Reading a minibinder's interface with the RsgA G domain

The target was the CP-type G domain of the small ribosomal subunit biogenesis GTPase RsgA from Lactobacillus acidophilus: INRIGRPAVANVSHVLLVISAVEPDFSLELLDRFLTFFSWQKVNVTIYLSKADLISEQRLNEIKESLDYYQKIGYPVFIDYHHLEEKIGDMIKDNQIWTLAGQSGAGKSTLLNHLKKDANQTTGAISTSLNRGKHTTRKVELFKLGHGFLADTPGFSSI

The starting design was an 86-residue minibinder: DWKMRKEIQMLKGQIKVLVDELEKFADPDVLDFNLHFVLAFSKAIIDIIEEADEETSEEDLEDILQLAKIAKQSLQEAIAAQKAAQ

In silico complex, binder last:
């Protein structure tokens, strides 16, 4: 890290990090790499374990035990997407943009689809308008959530 | 409605100038998550503003205005941080 460093940008304050249980295989090394990078960038992280339905209950419990350490040191961990929008909404403050990160294939689109469905039922007007342009090459998708926004930014799948 | 649309267009112009300024610090070989996110986010906001039309609801215009203000502030802070690091 350069001694001068790159200062943090105030408006990107939180990353929703999608880590898969399988396909790709769960990796503590990968998780540590992401967390180290975002900590250096002064960005807070919430961990979401995807594809938990594709592994045995025993394997899921093993992964949960590995994740207990990260919860204890301050990283929220979520697996149940049915409750995630409510909890994320409570955490998103005015003028904040939360963004998704994670390995390609880790399930970011699946999580985003769940969040979009719930947002459209209550605050979906802006999400519909933001995607009304009908172009398939838009680099950033934005969804109103809580008091701010959730963004998907392609290209941050590997660090 | 008219006042909000005028303010959004003013912010679009300001954002375009700030994007050009911040891009001078961008280096694709340097992993600077916040710099590249602010650029990508701000360019998307410009696109969203340009896609808005007379049929865009007042509620959506309010959200677009909020996003434009966030983009401007984020760009200003990122530029200031880059200059301070020189």
């Amino acid at each position: 890290i350069n001694r001068i460093g790159r200062p943090a940008v105030a408006n990107v304050s939180h990353v929703l990090l999608v880590i898969s249980a399988v396909e790709p295989d769960f990796s503590l090394e990968l998780l540590d790499r992401f967390l180290t990078f975002f900590s250096w960038q002064k960005v807070n992280v919430t961990i979401y374990l995807s594809k938990a339905d594709l592994i045995s209950e025993q394997r899921l419990n093993e992964i949960k035990e590995s994740l207990d350490y990260y919860q204890k040191i301050g990283y929220p961990v979520f697996i149940d997407y049915h409750h995630l929008e409510e909890k994320i909404g409570d955490m998103i403050k005015d003028n904040q943009i939360w963004t998704l990160a994670g390995q390609s294939g880790a399930g970011k689109s699946t999580l985003l689809n769940h969040l979009k469905k719930d947002a459209n039922q209550t605050t979906g007007a802006i999400s519909t308008s933001l995607n009304r342009g009908k172009h398939t090459t838009r680099k950033v998708e934005l969804f109103k959530l809580g008091h701010g926004f959730l963004a998907d930014t392609p290209g941050f799948s590997s660090i | 409605d008219w006042k909000m649309r005028k303010e959004i267009q003013m912010l679009k112009g300001q954002i375009k100038v700030l994007v050009d300024e911040l891009e001078k610090f961008a280096d694709p070989d340097v992993l600077d998550f916040n710099l590249h996110f602010v650029l990508a986010f701000s360019k998307a906001i410009i696109d969203i503003i340009e896609e808005a039309d007379e049929e865009t609801s007042e509620e959506d215009l309010e959200d677009i205005l909020q996003l434009a203000k966030i983009a401007k502030q984020s760009l200003q802070e990122a530029i200031a941080a880059q200059k301070a690091a020189q």

Picture the site as a floor of target strands carrying I97, T99, L142 and F149, bordered by helices bearing F37, Q41 and L130 and by loops bearing V9 and F156. The binder laid its second and third helices across it. Every structure and outcome here was computed, with nothing measured in a lab. Each step began from the best design so far, and only improvements were carried forward.

Step 1 was N34Q, in the binder's second helix, where asparagine touched target V9 and hydrogen-bonded to the Q41 backbone. The prediction was that this mutation would enhance engagement, and it was kept. Glutamine bonded to target S13 and the V9 backbone while resting against A8 and V43. Its extra carbon probably brought the amide within reach of these partners.

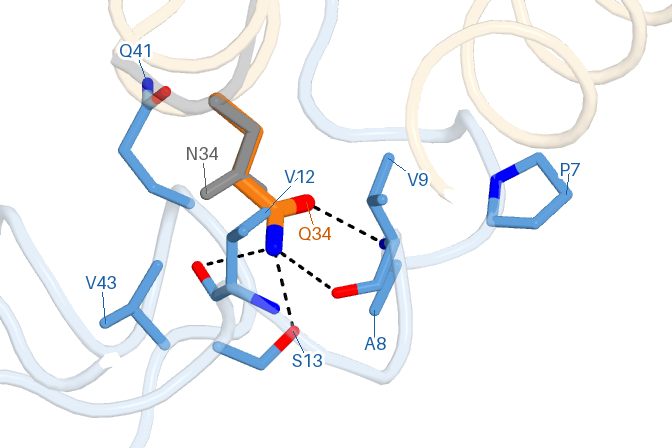
N34Q, with the old side chain gray, the new one orange, and target residues including V9, S13 and Q41 blue. Each close-up shows one of several predicted models, with close polar atoms joined by dashes; the discussion ignores those that don't recur across predictions.

Step 2 was D47T+Q66Y. Binder D47 had no lasting partner, while Q66, on the third helix, touched target F149 and bonded to N95 and the H147 backbone. With both in place, predicted binding fell sharply. Tyrosine lost the target H147 bond, threonine met T128, and the binder shifted position. Either mutation could have been responsible.

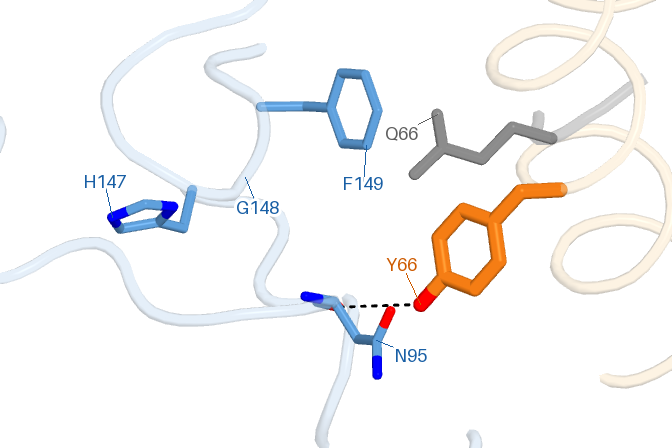
Q66Y beside target N95, H147 and F149.

Step 3, E59D, shortened a third-helix side chain that made no regular contact with the target. In silico, affinity was on par with the best design so far. Aspartate found no partner either, which likely explained the indifference.

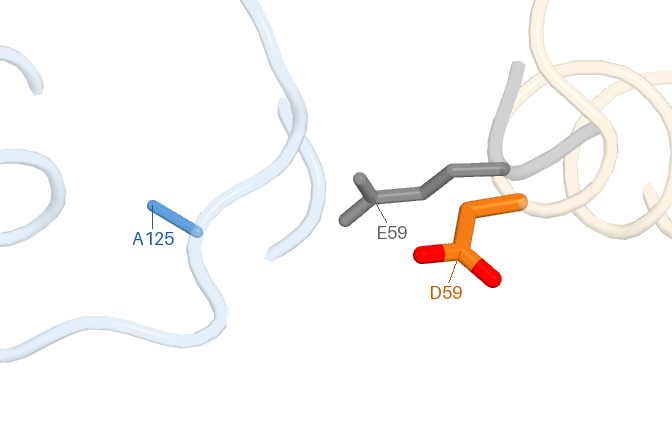
E59D with target A125.

Step 4 was Q34F+I48Q. Binder Q34 held its bonds to target V9 and S13, and I48 leaned on target L130. The computed verdict was reduced binding. The new glutamine bonded to the target backbone at S129 and L130, but phenylalanine offered only packing. Losing the amide at binder position 34 was a plausible cause, though it was not isolated.

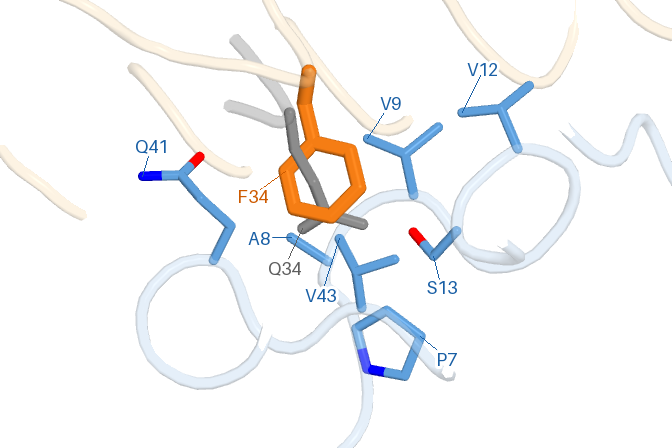
Q34F among target V9, S13, Q41 and V43.

Step 5 was L35Y+H36M+A40Y, all on the second helix. Binder L35 had no stable contact, H36 lay against target F156, and A40 grazed target V140 and F156. Bearing these mutations, the binder was predicted to bind with about the same strength. Y35 reached target R6 and V9, M36 stayed on F156, and Y40 bonded to the target K139 backbone. Binder L31 and F33 both left target F37, perhaps cancelling those gains.

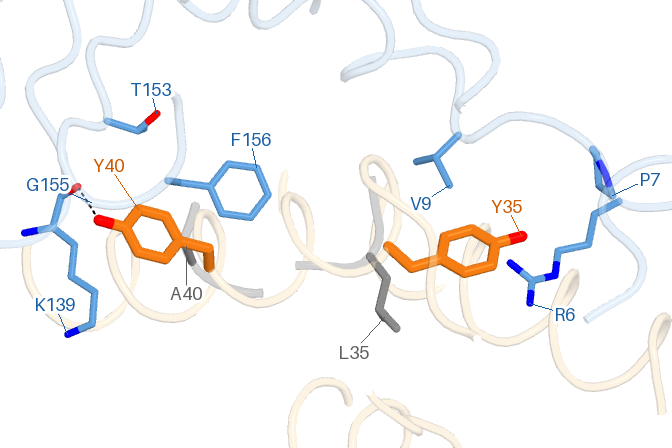
A40Y and L35Y with target R6, V9, K139 and F156.

Step 6, Q34Y+D60Y, replaced the glutamine bonded to target V9 and S13 and an aspartate that brushed S129. In the model, this variant seemed to bind far less strongly than the best design so far. Y34 touched target R6 and V9 without hydrogen bonding, while Y60 bonded to the target L130 backbone. Again a ring at position 34 was suspect, but again it had company.

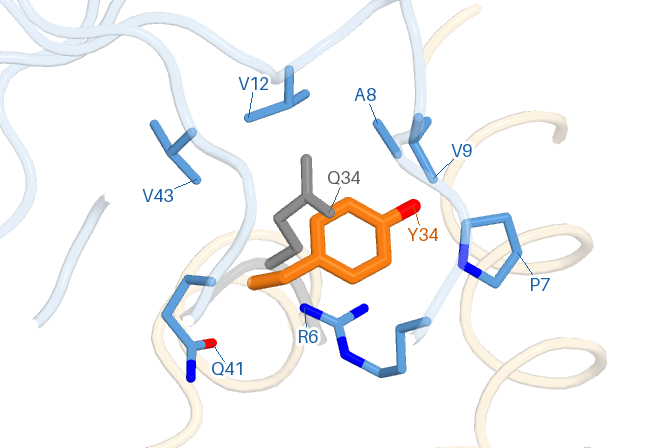
Q34Y near target R6, V9 and Q41.

Step 7 was D32Q, in the binder loop before the second helix, where aspartate formed a salt bridge with target R6. Taking on this mutation was expected to impair engagement severely. Glutamine held no steady contact, and neighboring L31 and F33 lost their backbone bonds to target Q41. The charge pair may have positioned this whole stretch of the binder.

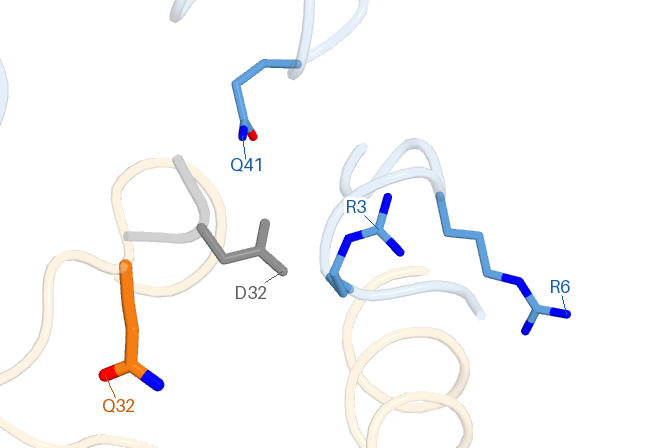
D32Q with target R3, R6 and Q41.

Step 8 was F37L+A81I. The binder's F37 sat on target V12, I97, T99 and A151, while its A81, late in the third helix, touched P7. With the pair in place, predicted binding rose, and both joined N34Q. Leucine settled against target T99 and F156, and isoleucine covered R6 as well as P7. A smaller central side chain might have eased the fit, or a larger peripheral one extended it.

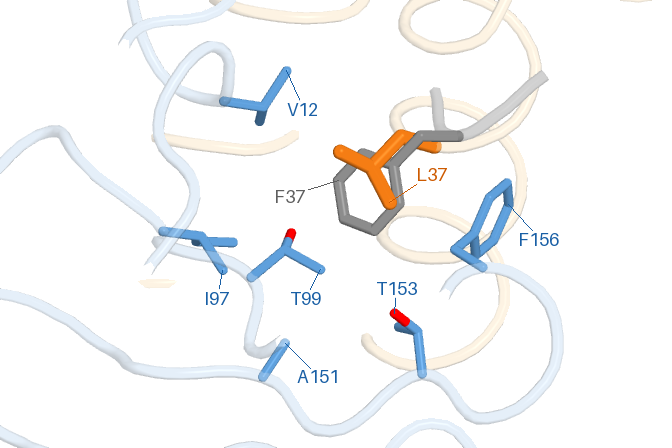
F37L over target V12, I97, T99 and F156.

Step 9 was L31I+Q34Y+E77I. Binder L31 touched target F37, Q34 now bonded to target S13 and the backbone of V9, Q41 and K42, and E77 bonded to the target A10 backbone. In silico, affinity declined steeply. The binder could not be placed reliably, so there were no new contacts to explain the result.

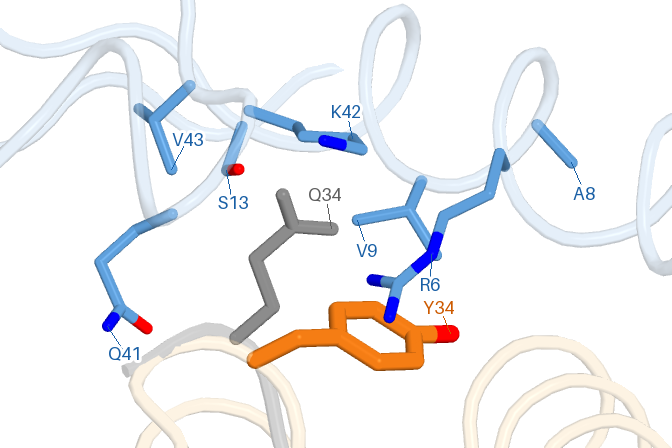
Q34Y with target V9, S13, Q41 and K42.

Step 10 was F33D, at the start of the second helix, where the ring nestled among target V15, F37, F38, V43 and F156. The modelled verdict was reduced binding. Aspartate only skimmed target F37, Q41 and I159. A short, charged side chain presumably suited this oily pocket poorly.

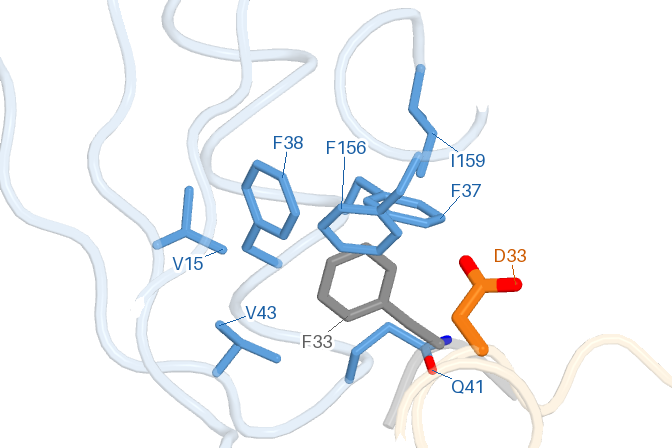
F33D amid target F37, F38 and F156.

Step 11, I81D, replaced the isoleucine lying against target R6 and P7. So changed, the binder was predicted to bind less strongly. Aspartate kept P7 but formed no salt bridge with R6, suggesting that nonpolar packing mattered here. An opposite charge nearby did not guarantee a pairing.

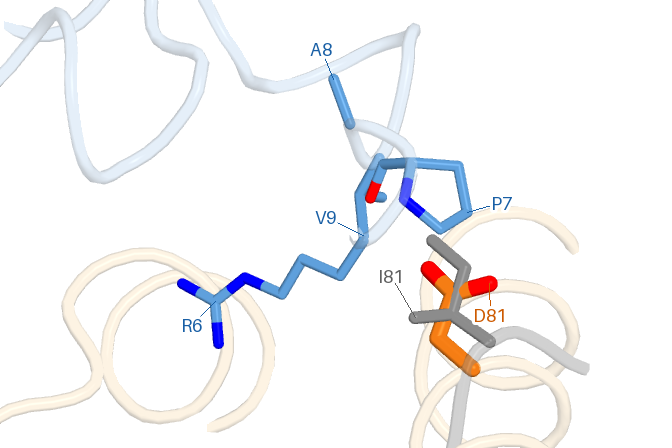
I81D beside target R6 and P7.

Step 12 was D32Q+I81L. Both old residues met target R6, the aspartate through charge and the isoleucine through packing. This variant seemed, by computation, to bind less strongly than the best design so far. Glutamine merely brushed target Q41, and leucine moved to A8. The missing salt bridge could have sufficed, given step 7, so leucine's own effect stayed unclear.

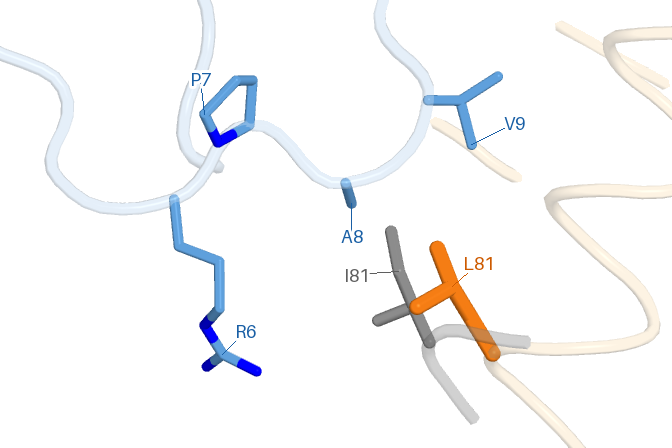
I81L with target R6, P7 and A8.

Step 13 was F33W+E51V+D60N. Binder F33 filled the oily pocket, E51 bonded to target S129, and D60 lacked a consistent partner. Engagement was expected to be preserved. Tryptophan retained the pocket contacts and added target T99, valine gave up the S129 bond, and asparagine bonded to the A125 backbone. The pocket apparently accepted a larger ring, although opposing effects could have balanced out.

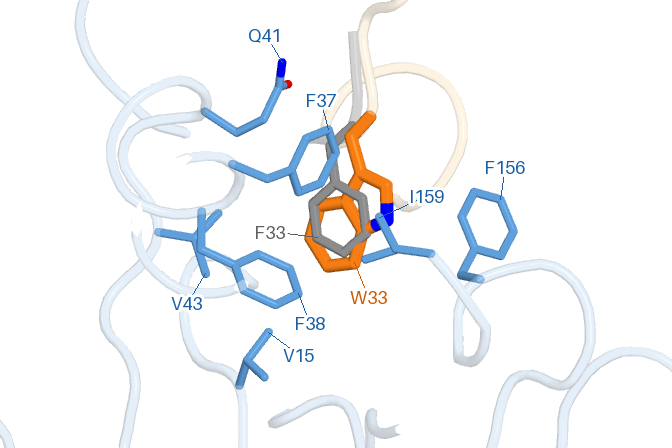
F33W among target V15, F37, F38 and F156.

Step 14 was L37T+I48V+Q66W. The leucine touched target T99 and F156, the isoleucine grazed L142, and the glutamine bonded to K144 and the backbone of D94 and H147. With these in place, predicted binding fell a long way. The binder shifted, with threonine on target V12, valine on I126 and L130, and tryptophan on N95 and F149. As in step 2, a ring at binder position 66 accompanied a displaced pose, a suggestive but unproven link.

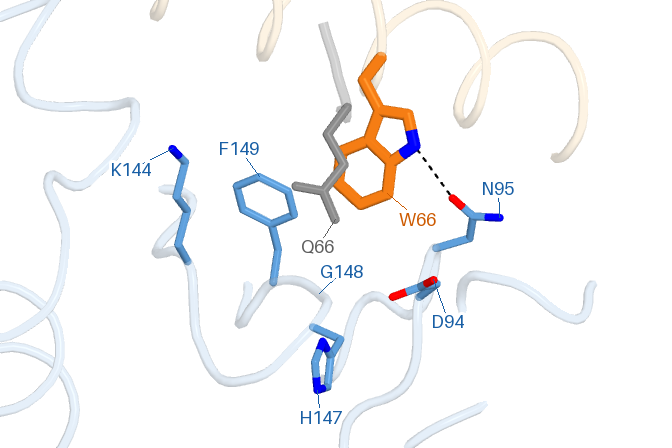
Q66W near target D94, N95, K144 and F149.

Step 15 was L31N, at a binder loop residue resting on target F37. In silico, affinity roughly matched the best design so far. Asparagine still touched F37, and its backbone bonded to target Q41, so this position did not seem to require a hydrophobic side chain.

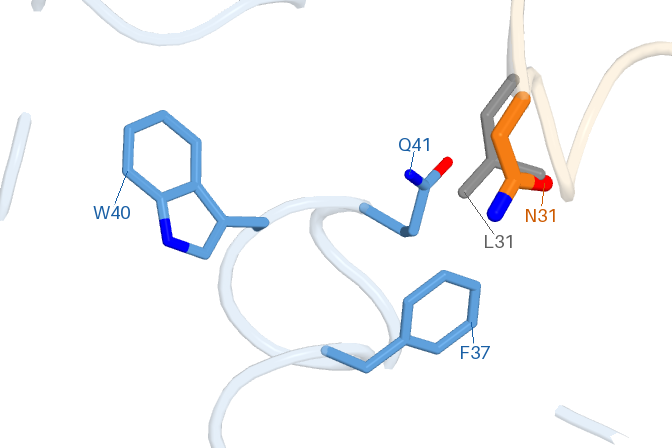
L31N beside target F37, W40 and Q41.

Step 16 was H36D+L37F+D63N. Binder H36 and L37 both touched target F156, the leucine also met T99, and binder D63 paired with target K144. The computed verdict was greatly reduced binding. Aspartate stayed on target F156 and phenylalanine regained V12, I97 and A151, while asparagine kept F149 but lost the salt bridge. That loss, a new charge against an aromatic ring, or the restored bulk could each have contributed.

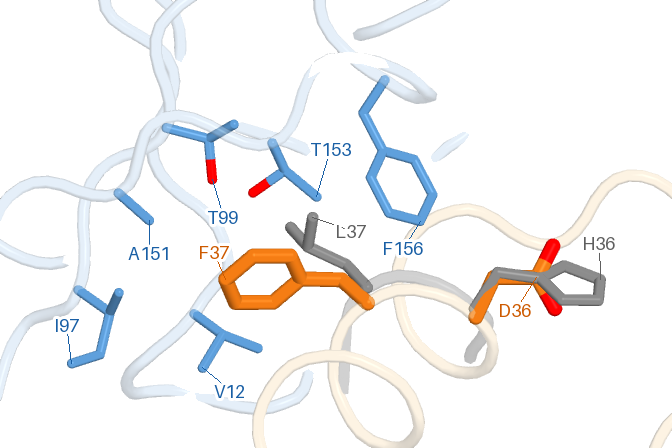
L37F and H36D with target V12, I97, A151 and F156.

Step 17 was F33L+F41I+A78M. Binder F33 occupied the oily pocket, F41 spread across target V12, I97, V140, A151 and T153, and A78 scarcely reached target V9. Bearing all three mutations, the binder was predicted to bind more strongly, and they were carried forward. Leucine held target F37, F38 and F156, isoleucine retained I97 and A151, and methionine packed against V9. Trimming the rings may have let the helices seat better, but no single mutation could be credited.

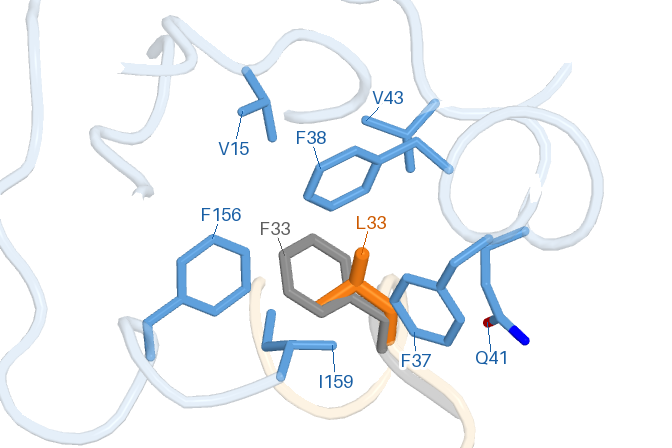
F33L amid target F37, F38, Q41 and F156.

Step 18 was A44W, where the second helix faced target V140. The modelled variant seemed to bind less strongly than the best design so far. Tryptophan added target A151 and P154, but binder I41 lost A151, and binder L37 left T99 and F156. The large ring probably crowded its neighbors out of place.

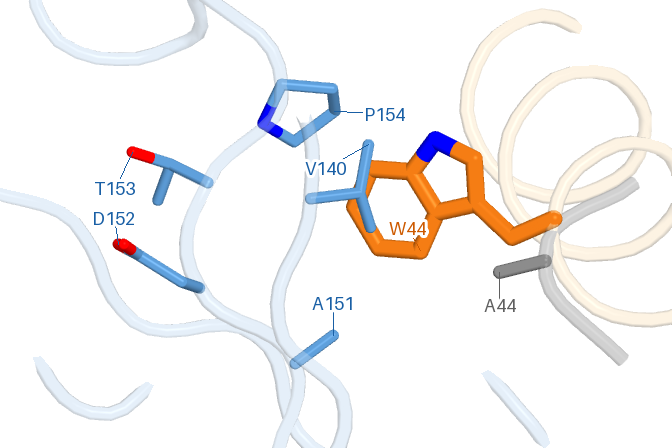
A44W against target V140, A151 and P154.

Step 19 was W2K+L31N. Binder W2, on the first helix, had no regular target contact, and L31 touched target F37. The prediction was that engagement would be preserved. Lysine found no partner, and asparagine traded the F37 contact for a backbone bond to target Q41. Both positions appeared tolerant.

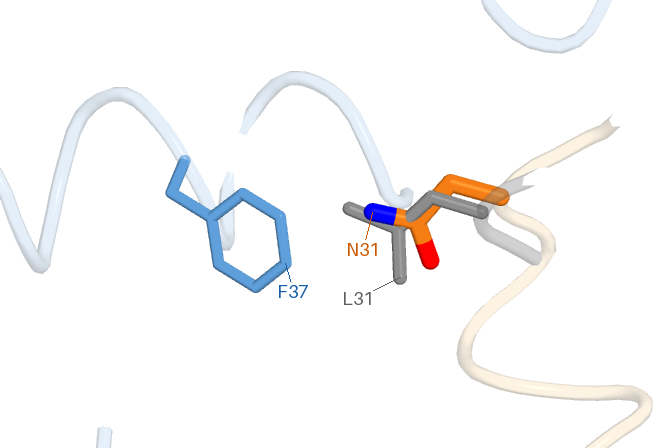
L31N with target F37.

The best design overall came from step 17. It carried F33L+N34Q+F37L+F41I+A78M+A81I and was predicted, with a confidently modelled interface, to bind far better than the start: DWKMRKEIQMLKGQIKVLVDELEKFADPDVLDLQLHLVLAISKAIIDIIEEADEETSEEDLEDILQLAKIAKQSLQEMIAIQKAAQ

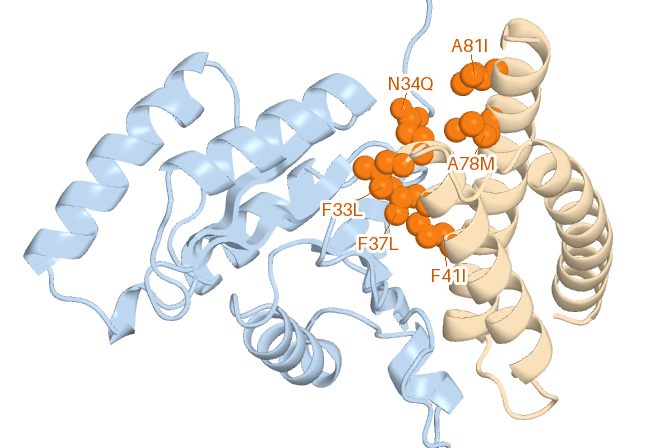
The whole final complex, with the target pale blue, the binder pale orange, and side chains that differ from the start as orange spheres.

So what did this target want? Along the binder's second helix, the predictions favored medium-sized hydrophobic side chains: L33 in the pocket of target F37, F38 and F156, L37 on target T99, and I41 on target I97 and A151, with a small A44 facing target V140. Binder I48, L67 and I70 extended that surface. Nonpolar M78 and I81 were also part of the favored combination, though both arrived with other mutations and I81 was not among the final design's main contacts.

Around that core, the predictions favored precise polar partners on the binder: Q34 bonding to target S13 and nearby backbone, Q66 reaching the target H147 backbone, and D63 opposite target K144, the last two supported only by combined mutations. They also favored keeping binder D32, although its bridge to target R6 was seen in intermediate designs. Binder positions 2, 31 and 59 tolerated the swaps that could be judged. The predictions argued against aspartate at 33 or 81, tryptophan at 44 and, less certainly, aromatic rings in place of the glutamines at 34 and 66.